# Mutating an antibody Fv against a winged helix protein

The target is a winged helix DNA-binding domain-containing protein from Sphingomonas.

Target sequence: MTNIRILTAWAHALAYITRETPVRLSVAQLAVFALAALGDRMGTPVTFTQLHDALDGAPGGAIHTTYGVFFEERRGVRNLGWLRQERSVDDLRIKWLRLTPKGAEVLDAVLRHLETGEQD

Starting Fv, numbered sequentially along each chain: VH: EVQLVESGGGLVQPGGSLRLSCVASGFKIRYYLMNWVRQAPGKGLEWLSYIFELLNIIYYADSVKGRFTISRDNAKNSMYLQMNSLRAEDTAVYYCVRSGLFSLKLFDRDDDESWGQGTLVTVSS VL: DIVMTQSPLSLPVTPGEPASISCRSSQSLNLYNINRLDWYLQKPGQSPQLLIYLASNRASGVPDRFSGSGSGTDFTLKISRVEAEDVGVYYCMQNQGHRTFGQGTRLEIK

Every structure and effect on binding described here is computed by a predictive model, and none is measured.

1. With VH N56R, in CDR-H2, the design is predicted to bind more tightly. Asn56 only grazes the target, whereas the longer arginine rests against target Ala54, hydrogen bonds to the backbone of Asp53 and forms a salt bridge with Asp56. Its reach and positive charge probably suit this acidic patch. The mutation is kept.

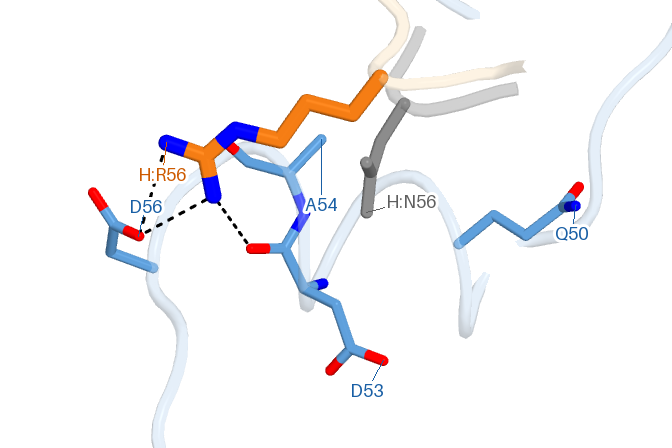
VH N56R near target Gln50, Asp53, Ala54 and Asp56, with the old side chain gray, the new one orange and target residues blue. The close-ups each come from a single predicted structure, whose polar contacts are dashed; only those that persist from model to model count as bonds in the text.

2. VH S99L, in CDR-H3, leaves predicted binding about the same. Serine and leucine both just brush target Met42, so the extra hydrophobic bulk finds little to cover. Serine stays.

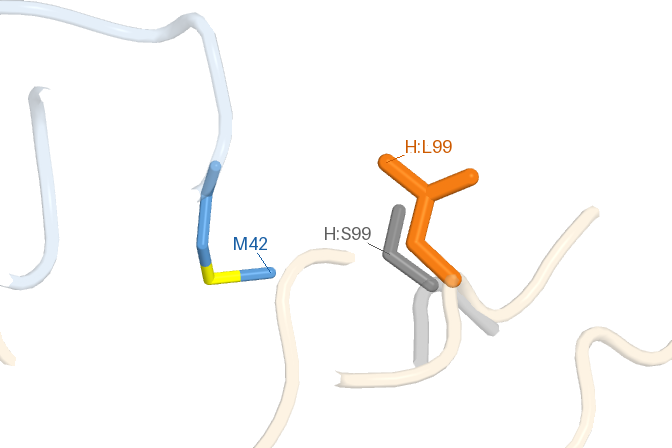
VH S99L beside target Met42.

3. Combining VH L55Y and VH R56V in CDR-H2 gives a design expected to be a weaker binder. In the best design so far, VH Leu55 lies against target Leu35 and Val46, and VH Arg56 supplies the salt bridge. The variant cannot be placed reliably, so its contacts are unknown. Tyrosine may be too bulky and valine carries no charge, but neither can be blamed alone. Both are dropped.

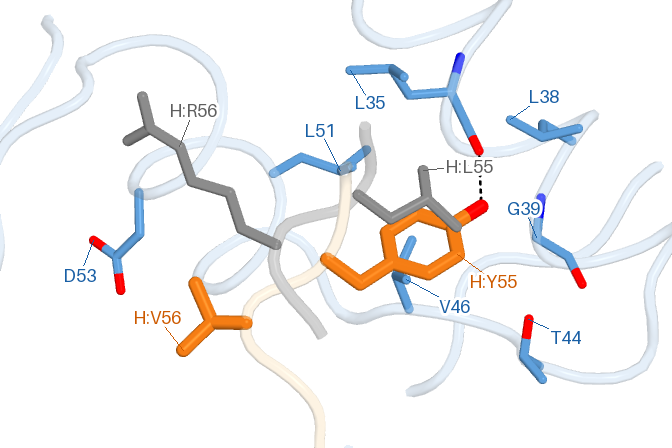
VH L55Y and R56V with target Leu35, Leu38, Gly39, Thr44, Val46, Leu51 and Asp53.

4. VH R56G with VH F102A, in CDR-H3, is about level by the score. Glycine gives up the arginine's polar bonds and scarcely reaches target Ala54, while neither residue at VH 102 has a lasting contact. Target Met42 trades its contact with VH Leu33 for one with VH Phe52. The salt bridge thus seems dispensable, at least in this pairing. Neither mutation is adopted.

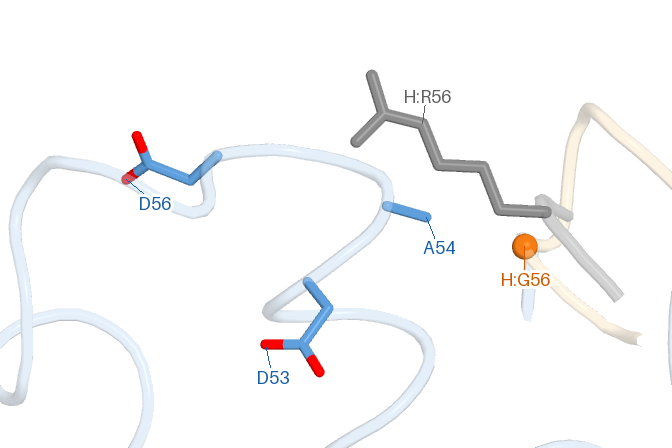
VH R56G with target Asp53, Ala54 and Asp56.

5. The pair VH R56N and VH F102Y is inferior by the score. The restored asparagine merely skims target Asp53, and the tyrosine makes only marginal contact with target Arg41. This agrees with the preference for arginine over asparagine in step 1, though the tyrosine may contribute. The pair is discarded.

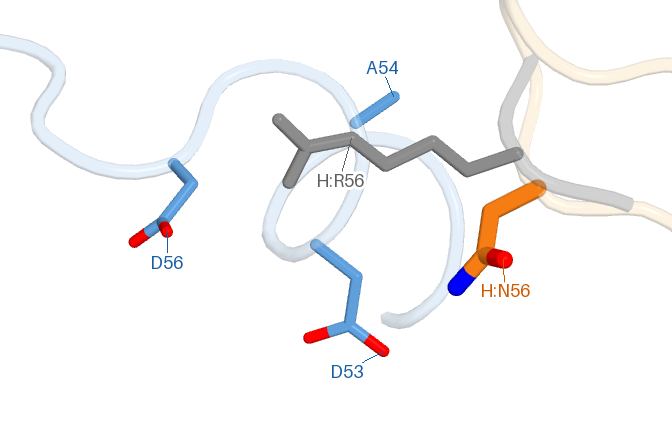
VH R56N with target Asp53, Ala54 and Asp56.

6. With VH L54Q in CDR-H2 and VL R99S in CDR-L3, the Fv is predicted to bind far more weakly. Beforehand, the leucine sits against target Leu35 and Leu38, and the arginine hydrogen bonds to the backbone of target Met42. No dependable arrangement emerges for the mutant complex. Polar glutamine plausibly suits the leucine patch poorly, and serine may be too short for the bond, but their effects cannot be separated. Neither is kept.

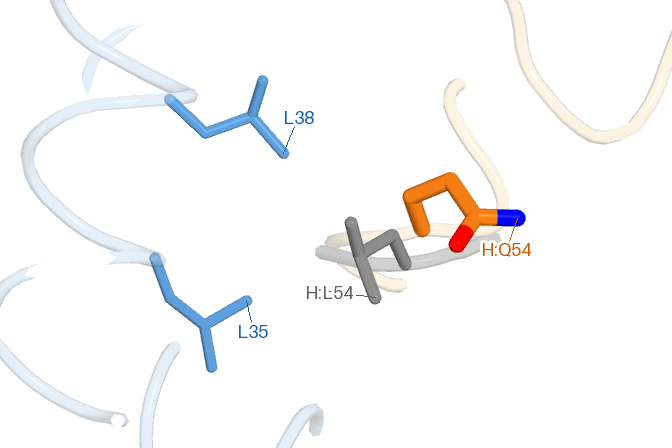
VH L54Q with target Leu35 and Leu38.

7. VL Y32T in CDR-L1 and VL Q96K in CDR-L3 yield what is expected to be a stronger binder. Threonine gives up the tyrosine's hydrogen bond to target Arg84 and its packing against Arg84 and Pro101, but keeps Thr100 and adds Ala104. The lysine preserves a bond to target Arg98 made through the binder's backbone. Elsewhere, VH Phe52 meets target Met42 and VL Ile34 meets target Arg41. A smaller residue may let the loops settle closer, although neither mutation is tested alone. Both are carried forward.

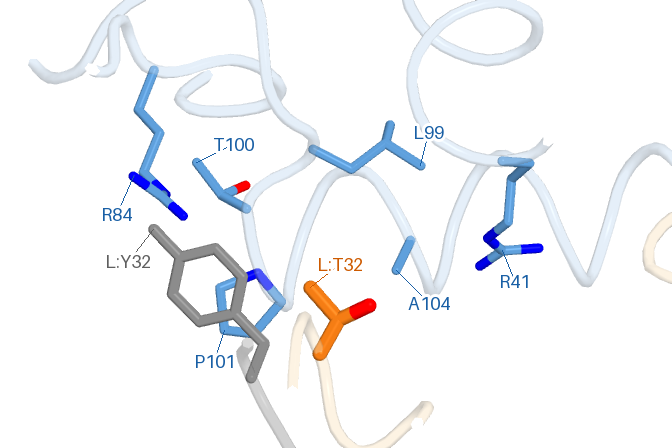
VL Y32T with target Arg41, Arg84, Leu99, Thr100, Pro101 and Ala104.

8. VH L33S, in CDR-H1, is far inferior by the score. Leucine presses against target Met42 and Thr44, which the short, polar serine hardly reaches. So large a loss from a single mutation suggests that this nonpolar packing is central to the interface. Leucine is retained.

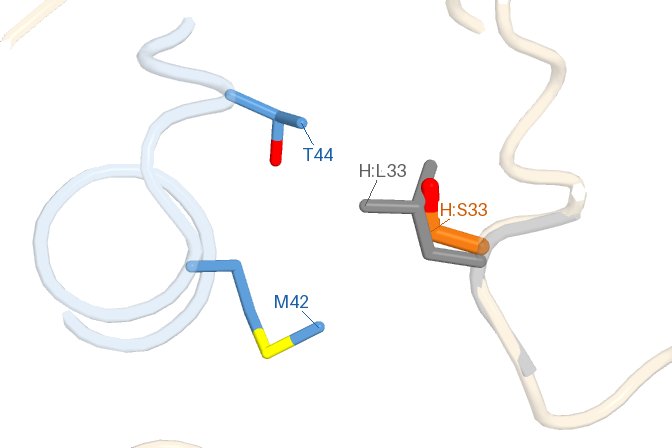
VH L33S with target Met42 and Thr44.

9. VL N95S, in CDR-L3, makes no appreciable difference to predicted binding. Both small polar residues only graze target Gly43. New contacts of VH Leu104 with target Arg41 and VL Thr32 with target Leu99 bring no evident benefit, and the mutation is set aside.

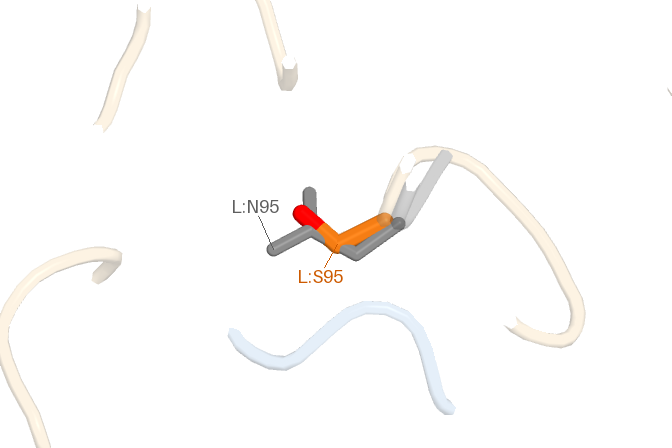
VL N95S, with no target residue near enough to be drawn.

10. The VH L33I variant is predicted to bind more weakly. Isoleucine holds on to target Met42 but loses Thr44, and VH Phe52 also slips off Met42. Since isoleucine matches leucine in size but branches nearer the backbone, shape appears to matter here as well as hydrophobicity. Leucine again stays.

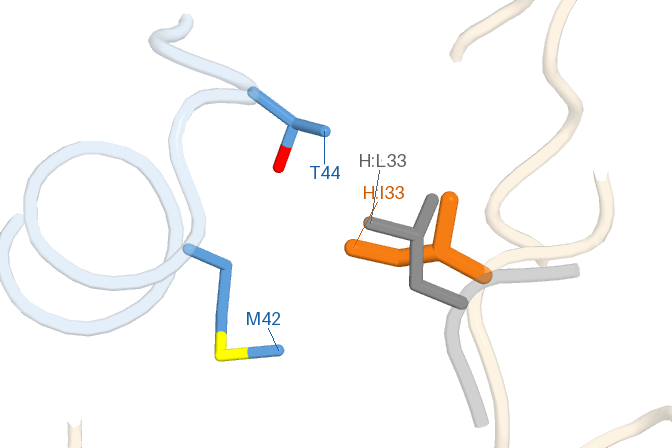
VH L33I with target Met42 and Thr44.

11. VH S99E is expected to bind about as well as the best design so far. Glutamate, like serine and leucine, remains at the fringe of target Met42. VL Arg99 gains a hydrogen bond to the backbone of target Gly43, while VH Phe52 loses contact with Met42, changes that may cancel. The mutation is not taken up.

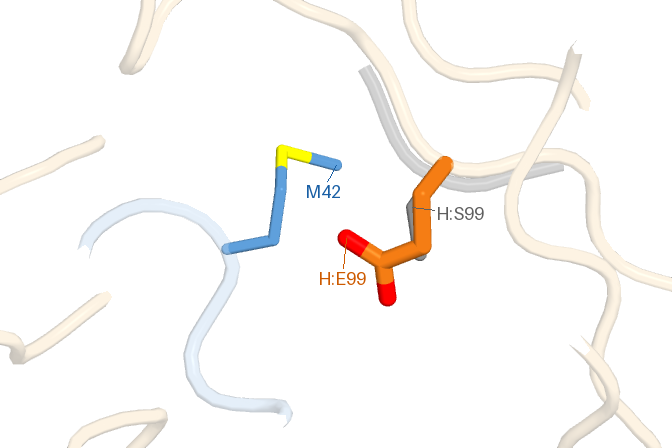
VH S99E beside target Met42.

12. Together, VH G100N in CDR-H3 and VL N95F are superior by the score. VH Asn100 touches target Met42 as lightly as glycine does, but VL Phe95 now lies against target Gly43. Glycine leaves its backbone exposed, and a ring may cover it as asparagine and serine cannot. VH Phe52 also gains target Thr44, VH Leu104 gains target Leu38, and the VH Ser103 backbone bonds to target Arg41, while VH Leu54 leaves target Leu35. The credit belongs to the pair, and both are kept.

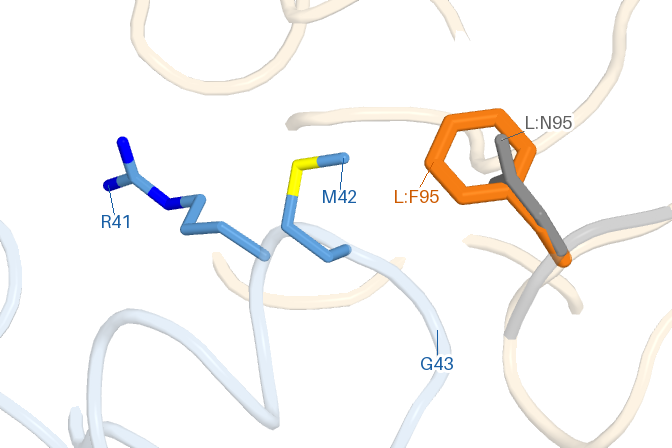
VL N95F with target Arg41, Met42 and Gly43.

13. Predicted binding is essentially unchanged by VH F107Y in CDR-H3 with VL G97T in CDR-L3. The tyrosine loses a faint contact with target Glu115, while the threonine hydrogen bonds to target Arg98, where glycine only brushes Gly43. VL His98 gains a backbone bond to target Gly43, and VH Leu54 regains target Leu35. Losses elsewhere may offset these gains, including the salt bridge from VH Lys105 to target Asp108 and the backbone bond from VH Ser103 to target Arg41. Both mutations are left out.

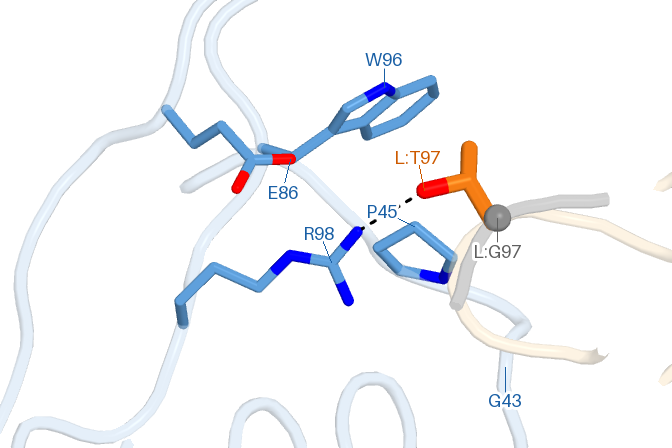
VL G97T with target Gly43, Pro45, Glu86, Trp96 and Arg98.

14. VH F52Y, in CDR-H2, is comparable by the score. Either ring rests on target Leu38, Met42 and Thr44, and the hydroxyl adds no new bond to the target. Phenylalanine remains.

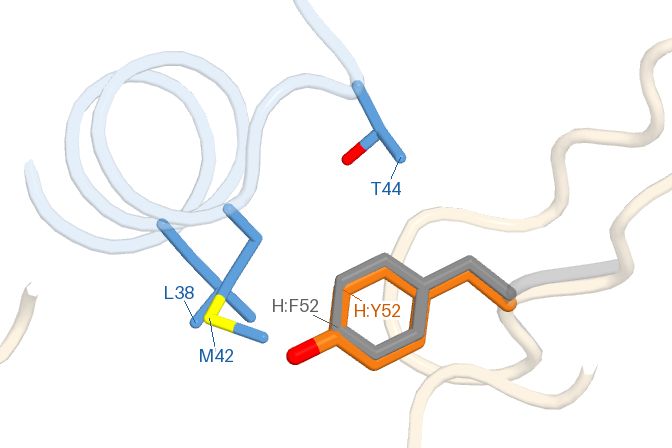
VH F52Y with target Leu38, Met42 and Thr44.

The best design overall comes from step 12. It carries VH N56R and G100N with VL Y32T, N95F and Q96K, has a confidently modelled interface, and is predicted to bind far more tightly than the starting Fv.

Final sequences: VH: EVQLVESGGGLVQPGGSLRLSCVASGFKIRYYLMNWVRQAPGKGLEWLSYIFELLRIIYYADSVKGRFTISRDNAKNSMYLQMNSLRAEDTAVYYCVRSNLFSLKLFDRDDDESWGQGTLVTVSS VL: DIVMTQSPLSLPVTPGEPASISCRSSQSLNLTNINRLDWYLQKPGQSPQLLIYLASNRASGVPDRFSGSGSGTDFTLKISRVEAEDVGVYYCMQFKGHRTFGQGTRLEIK

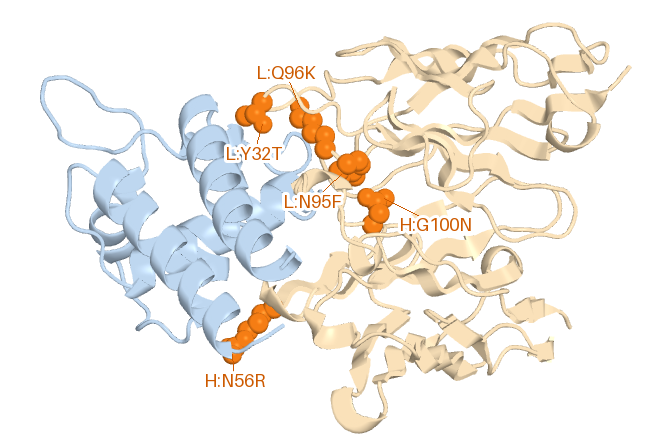
The whole final complex, with the target pale blue, the binder pale orange and side chains that differ from the start as orange spheres.

The predictions favor a binder that covers target Leu35, Leu38 and the stretch from Met42 to Val46 with well-fitted nonpolar side chains. The clearest preference is for leucine at VH 33, against target Met42 and Thr44. Around it, the favored design has phenylalanine or tyrosine at VH 52 and, on the evidence of paired mutations, leucines at VH 54 and 55 and an arginine at VL 99 that reaches the target backbone.

At VH 56, near target Asp56, arginine is favored over asparagine, although glycine is tolerated alongside VH F102A. The other predicted gains come as pairs: a compact VL Thr32 with VL Lys96, and an aromatic VL Phe95 over target Gly43 with VH Asn100. VH 99 accepts serine, leucine or glutamate alike. The predictions argue against serine or isoleucine at VH 33, and against replacing a CDR-H2 leucine with a polar or bulky residue while also removing an interface arginine.